Scientist: An aspartate stands out at this site, a charge in a short loop between largely hydrophobic helical stretches. It belongs to a gamma-2-syntrophin-like protein from Euteleostomi, and the binder is a nanobody.

Target: MCSWQGEMLCFTVDFALGFTCFDSKTKNVLWRFKFSQLKGSSDDGKTRVKLLFQNLDTKQIETKELEFQDLTVVLHCIHSFIAAKVASVDPVFIDSQSIARKHTYSH

Starting nanobody: EVQLVESGGGLVQAGGSLRLSCAASGSIFEYNIMGWYRQAPGKQRVVVASILSDGTARYSNSVKGRFTISRDNAKNTVYLQMNSLKPEDTAVYYCWLYNYLDNEYWGQGTQVTVSS

Colleague: Every structure and outcome here is computed, so any statement about binding is a prediction with no measurement behind it. Numbering is sequential along each chain, with no antibody scheme. Each mutant is compared with the template, the best design so far. The starting nanobody has no reliable placement on the target, so its residues have no assignable contacts.

Scientist: What does Ser50Asp do in the binder's CDR2?

Colleague: Ser50 has no known partner, and predicted affinity is lower with the replacement. It adds a negative charge to a small polar position, but the placement stays uncertain, so the cause is unclear.

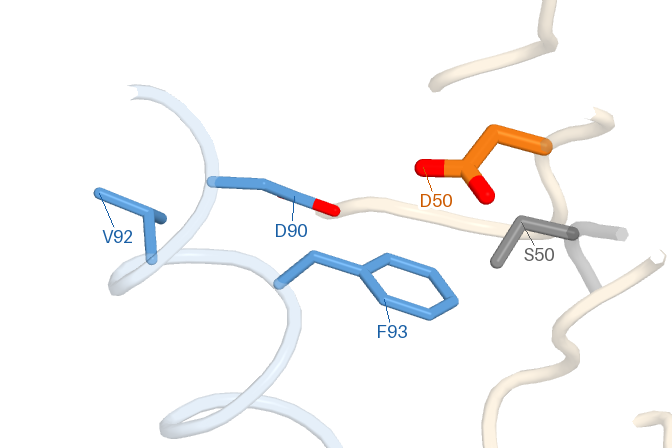
Ser50Asp near the target's Asp90, Val92 and Phe93, with the old side chain gray, the new one orange and target residues blue. Throughout, dashed lines are the polar contacts of just the one model drawn; the text counts only contacts that most of the models share.

Scientist: And Leu52Thr/Asn99Asp, spanning CDR2 and CDR3?

Colleague: Neither original residue has a defined contact. The mutant underperforms in silico. It shrinks a hydrophobic side chain and adds an acid, with no dependable structure to show which matters.

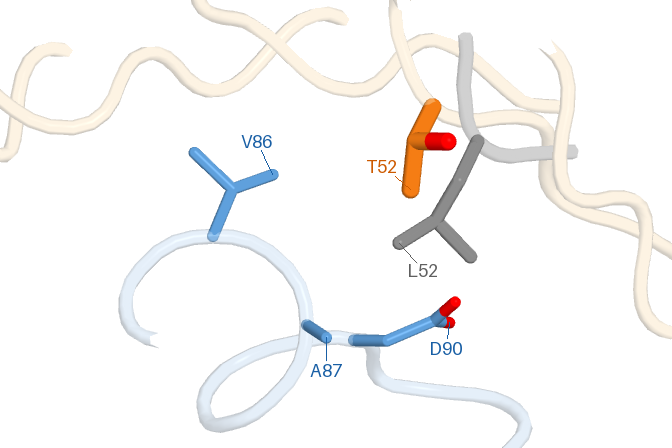
Leu52Thr with the target's Val86, Ala87 and Asp90.

Scientist: Asn32Tyr/Ile33Asn/Ser50His changes two CDR1 residues and one in CDR2. How does it fare?

Colleague: From three residues without established partners, it arrives at lower predicted affinity. Two positions gain rings and one turns polar, yet no clear binding mode emerges.

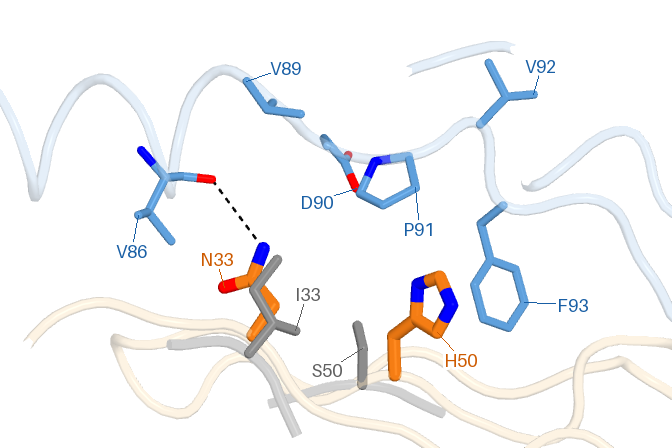
Ile33Asn and Ser50His beside target residues including Val86, Asp90 and Val92.

Scientist: What about Ile33Pro/Arg58Asn/Tyr100Asp, one replacement in each CDR?

Colleague: What the old residues touch is unknown, and this mutant underperforms in silico. Proline constrains the backbone, while the other replacements remove a positive charge and an aromatic ring. Any of them could be responsible.

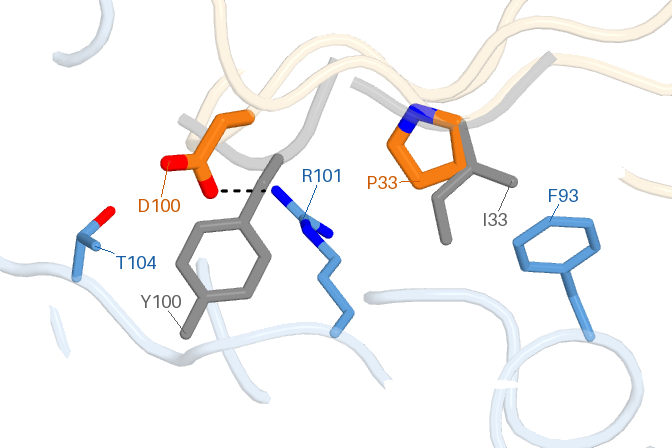
Tyr100Asp and Ile33Pro with the target's Phe93, Arg101 and Thr104, the old binder overlaid on the new pose.

Scientist: Suppose CDR3 trades an acid for a hydrophobic residue, with Glu104Leu?

Colleague: Glu104 has no identifiable partner. Predicted affinity comes out lower, and the leucine finds no trustworthy contact that would explain it.

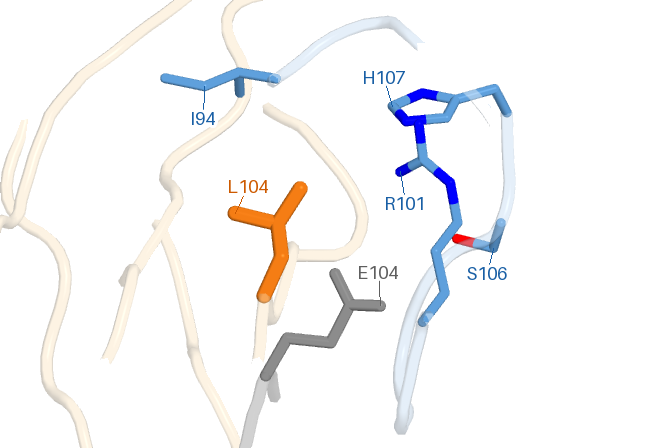
Glu104Leu with the target's Ile94, Arg101, Ser106 and His107.

Scientist: How about Leu52Thr/Thr56Ser/Leu101Gln?

Colleague: These two CDR2 residues and one CDR3 residue likewise lack assigned contacts. In silico, the combination underperforms. All three replacements reduce hydrophobic character, but the complex is too uncertain to tie the result to that.

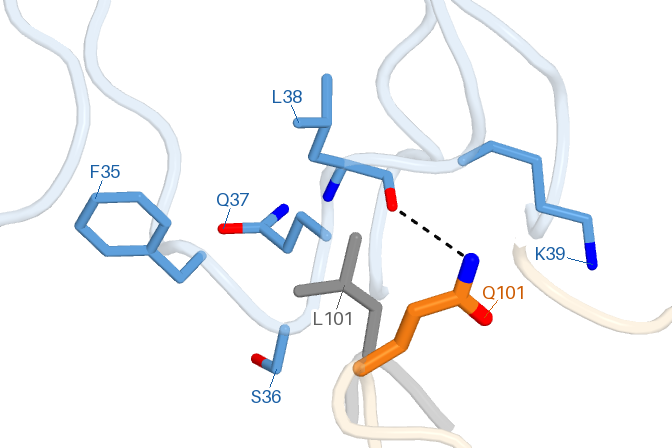
Leu101Gln beside target residues Phe35 through Lys39, the old binder overlaid on the new pose.

Scientist: And putting leucine into both CDR1 and CDR2, with Tyr31Leu/Ser50Leu?

Colleague: Neither the tyrosine nor the serine can be placed against the target. The pair gives lower predicted affinity. Two hydroxyls and a ring disappear, and no convincing interface forms.

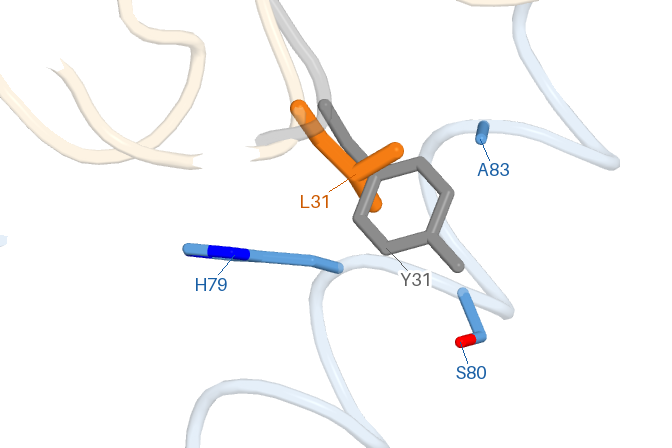
Tyr31Leu with the target's His79, Ser80 and Ala83, the old binder overlaid on the new pose.

Scientist: What happens with Glu104Ser?

Colleague: The glutamate's contacts remain undefined, and predicted affinity is essentially unchanged. The docking is still unresolved and the template stays. Since serine is tolerated where leucine is not, the charge itself seems dispensable.

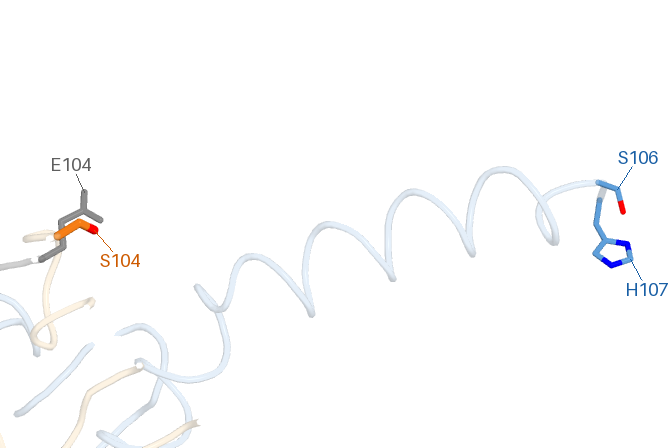
Glu104Ser with the target's Ser106 and His107.

Scientist: What of Ile33Arg/Tyr98His, in CDR1 and CDR3?

Colleague: Neither old side chain has a known partner, and the mutant underperforms in silico. Both positions become more polar, though without a credible placement the reason stays open.

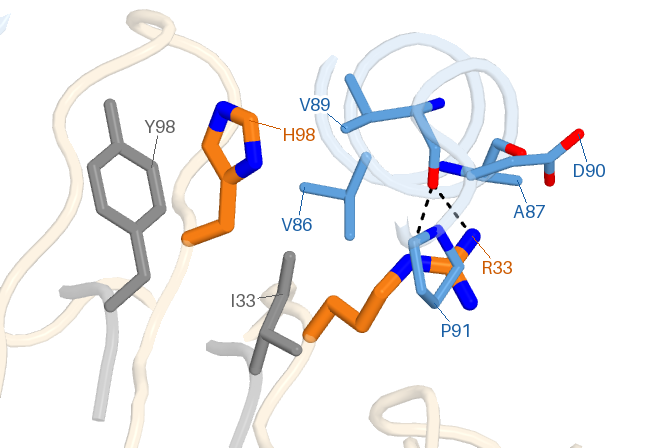
Ile33Arg and Tyr98His beside target residues including Val86, Val89 and Asp90.

Scientist: And Tyr59Ser, in CDR2?

Colleague: Tyr59 has no assignable contact either. Predicted affinity is higher, and this mutant becomes the template. The nanobody now settles into a defined position, with Ser59 just grazing the target's Val92. So light a contact hardly explains the gain; perhaps removing the bulky ring lets neighboring residues approach.

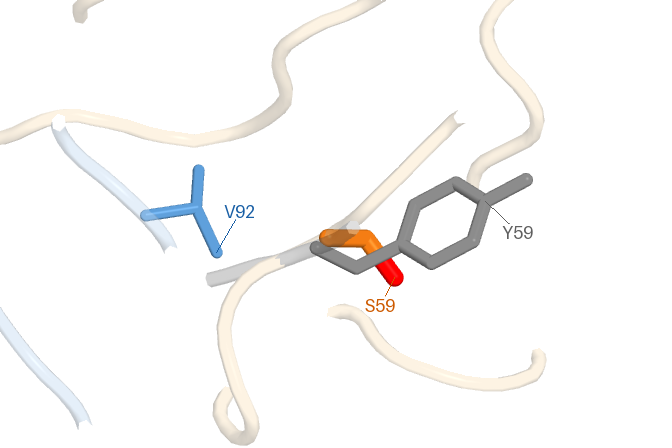
Tyr59Ser with the target's Val92.

Scientist: On that template, what does Ile33Thr/Leu101Gln/Asp102Gly do?

Colleague: The binder's Ile33 rests against the target's Val86, Val89 and Asp90. Leu101 lies against Ser36, Leu38 and Lys39, making a backbone hydrogen bond to Lys39, while Asp102 has no lasting contact. The mutant underperforms by a wide margin in silico, and the defined placement is lost. Threonine may cover the valines poorly, or glycine may loosen CDR3, but the effects cannot be separated.

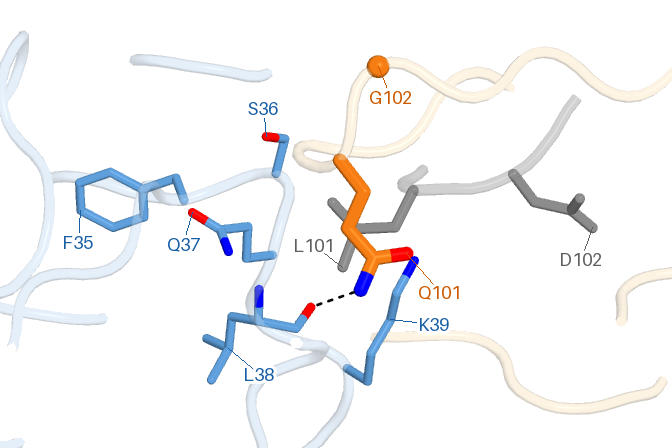
Leu101Gln and Asp102Gly beside target residues Phe35 through Lys39.

Scientist: What about Asn99Asp/Leu101Gln/Asp102Glu, all within CDR3?

Colleague: Of these, only Leu101 steadily engages the target, along Ser36, Leu38 and Lys39. This combination outperforms the template in silico and replaces it. Gln101 hydrogen-bonds to the Leu38 backbone and to Lys39, which it also leans on. Glu102 reaches Ser36, and Asp99 brushes Val86. The binder's Tyr100 gains a hydrogen bond to the Leu38 backbone but leaves Val86, and Ile33 leaves Val89. The added polar bonds plausibly outweigh that lost packing. Still, Gln101 and Asp99 each appear in earlier mutants with lower predicted affinity, so the credit belongs to the set.

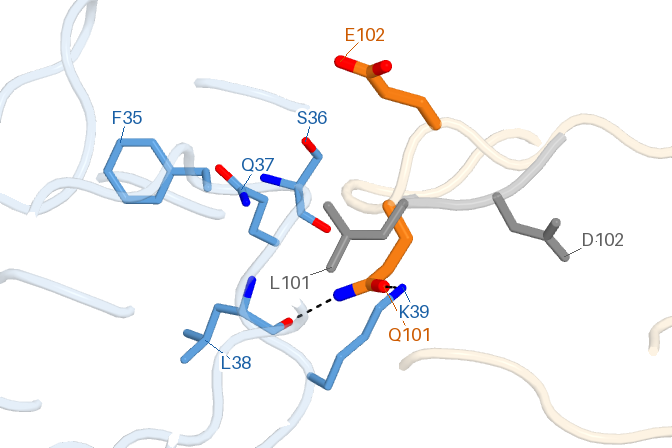
Leu101Gln and Asp102Glu beside target residues Phe35 through Lys39.

Scientist: What if Ile33Gly removes that CDR1 side chain altogether?

Colleague: Ile33 now sits against the target's Val86 and Asp90. Without it, predicted affinity is far lower and the nanobody has no dependable position. This single replacement suggests that hydrophobic bulk over Val86 matters, although glycine's flexibility may contribute. That fits the poorer showing of every other mutant at position 33.

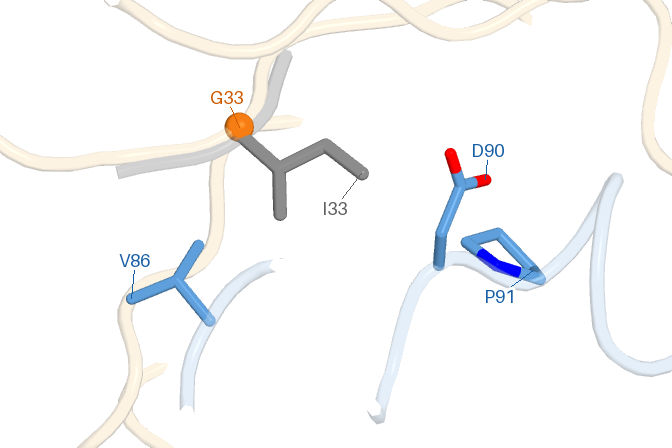
Ile33Gly with the target's Val86, Asp90 and Pro91, the mutant overlaid on the earlier design's pose.

Scientist: How does Phe29Val/Ser50Thr compare?

Colleague: Phe29, in CDR1, makes no persistent contact. Ser50 hydrogen-bonds to the target's Asp90 and touches Val92. Predicted affinity is much higher, and both replacements enter the template. Thr50 keeps the hydrogen bond and fits against Asp90, Pro91 and Val92, while Val29 stays off the target. Threonine probably suits this spot because it retains the hydroxyl and adds a methyl for packing. Aspartate, histidine and leucine all lack that hydroxyl. An indirect contribution from Val29 remains possible.

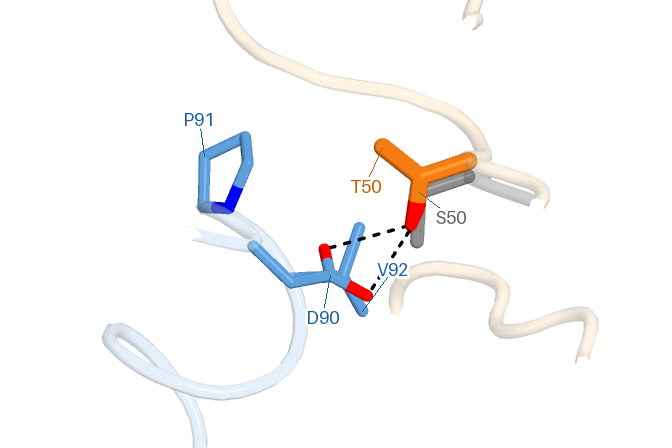
Ser50Thr with the target's Asp90, Pro91 and Val92.

Scientist: And Val29Phe/Leu52Thr/Arg58Lys?

Colleague: Val29 has no steady partner, and Leu52 covers the target's Val86 and Ala87. Arg58 forms a salt bridge with Asp90 and lies along Val92 and Phe93. In silico, the mutant underperforms severely. Phe29 only skims Lys39, and Thr52 loses its hold on the helix. Lys58 keeps the packing but not the salt bridge, so positive charge alone does not seem to reproduce arginine's geometry. Both losses are plausible causes, and restoring Phe29 may also cost something.

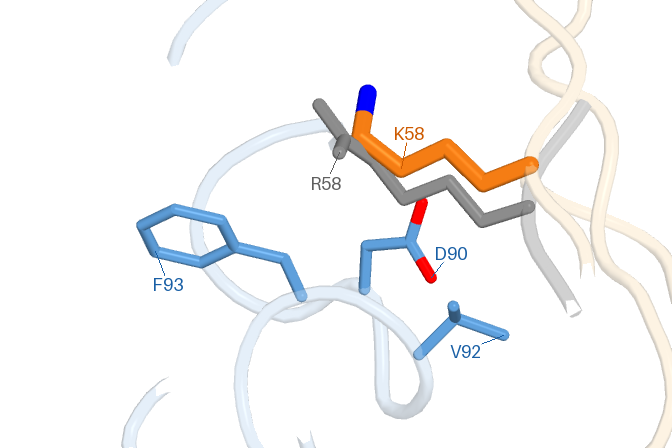
Arg58Lys with the target's Asp90, Val92 and Phe93.

Scientist: What does Asn32Gln/Arg58Ile give?

Colleague: Asn32 is only in glancing contact with the target's Val86, whereas Arg58 pairs with Asp90 and rests on Val92 and Phe93. The result is far lower predicted affinity, with no reliable docking. Isoleucine cannot form the salt bridge, which makes it the likelier cause, although the longer Gln32 could also interfere.

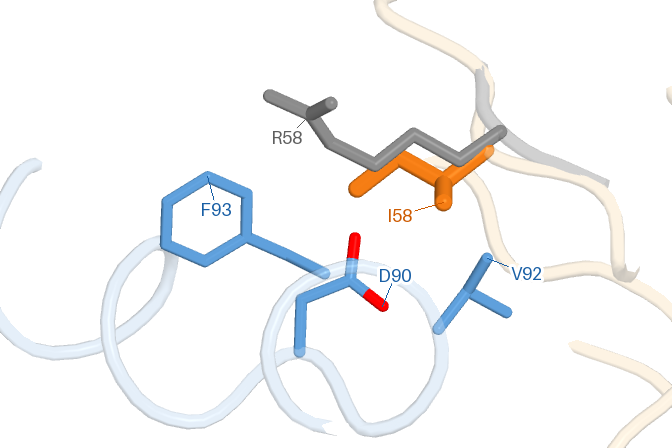
Arg58Ile with the target's Asp90, Val92 and Phe93, the mutant overlaid on the earlier design's pose.

Scientist: What about Trp96Leu/Gln101Asp in CDR3?

Colleague: Trp96 sits on the target's Pro91. Gln101 hydrogen-bonds to the Leu38 backbone and leans on Lys39. This mutant greatly underperforms in silico, and its placement becomes uncertain. Leucine lacks the flat face that suits a proline ring. Aspartate might seem a good partner for Lys39, but it is shorter than glutamine and cannot donate a side-chain hydrogen bond. Either loss could matter.

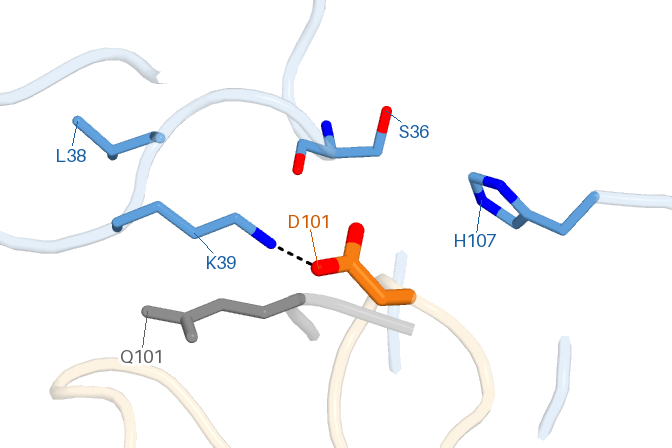
Gln101Asp with the target's Ser36, Leu38, Lys39 and His107.

Scientist: And Tyr31Glu/Tyr98Ala?

Colleague: The binder's Tyr31 spans the target's His79, Ile82 and Ala83, and Tyr98 meets Val89. Predicted affinity is lower for the pair. Glu31 retains only Ile82, and Ala98 makes no steady contact. Reduced coverage of the helix is the likely reason, though each ring's share is unknown.

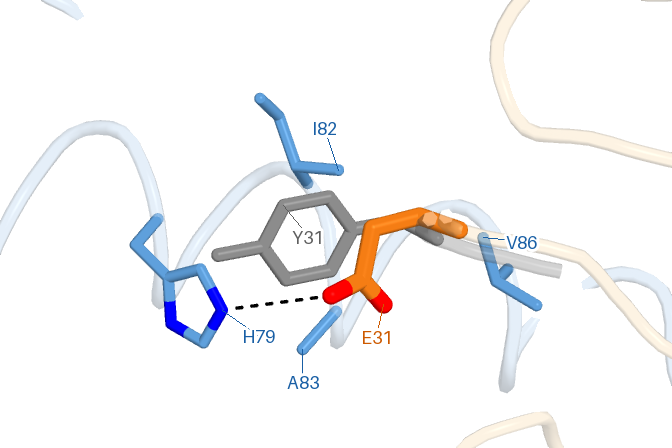
Tyr31Glu with the target's His79, Ile82, Ala83 and Val86.

Scientist: Which design comes out best overall?

Colleague: The template carrying Phe29Val/Ser50Thr/Tyr59Ser/Asn99Asp/Leu101Gln/Asp102Glu. Its predicted affinity is far higher than that of the starting nanobody, and its interface is modelled with confidence.

Final nanobody: EVQLVESGGGLVQAGGSLRLSCAASGSIVEYNIMGWYRQAPGKQRVVVATILSDGTARSSNSVKGRFTISRDNAKNTVYLQMNSLKPEDTAVYYCWLYDYQENEYWGQGTQVTVSS

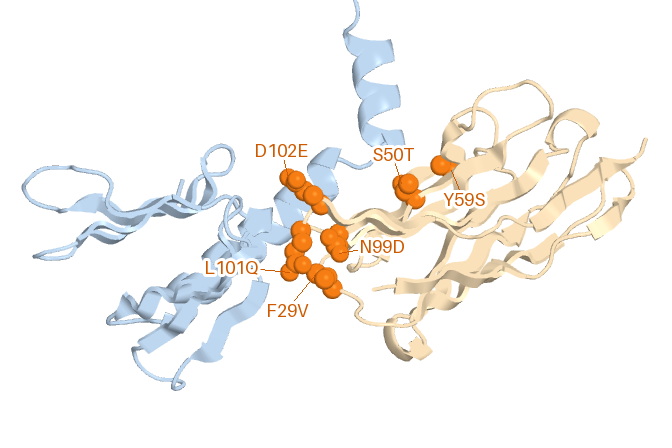
The whole final complex, with the target pale blue, the binder pale orange and side chains that differ from the start as orange spheres.

Scientist: So what does this target want from a binder?

Colleague: The predictions favor polar partners for the target's Asp90, surrounded by close hydrophobic packing. The binder's Thr50 supplies a hydroxyl and Arg58 a salt bridge, and both also contact Val92. Trp96 and the framework residues Tyr37 and Val47 gather around the target's Pro91.

Along the target helix from His79 to Val89, they favor aliphatic side chains at binder positions 33 and 52 and aromatic rings at 31 and 98. At the target's Leu38, they favor backbone hydrogen bonds from Tyr100 and Gln101. The tyrosine also covers the target's Phe35 and Ile82, and Glu102 sits against Ser36. Binder position 59 does better with serine than with tyrosine.

What to avoid, by these predictions, is stripping away Ile33 or putting an acid at position 50. Replacing Arg58, shrinking Leu52 and removing the interface's aromatic rings also look unfavorable, though that evidence comes only from combined replacements.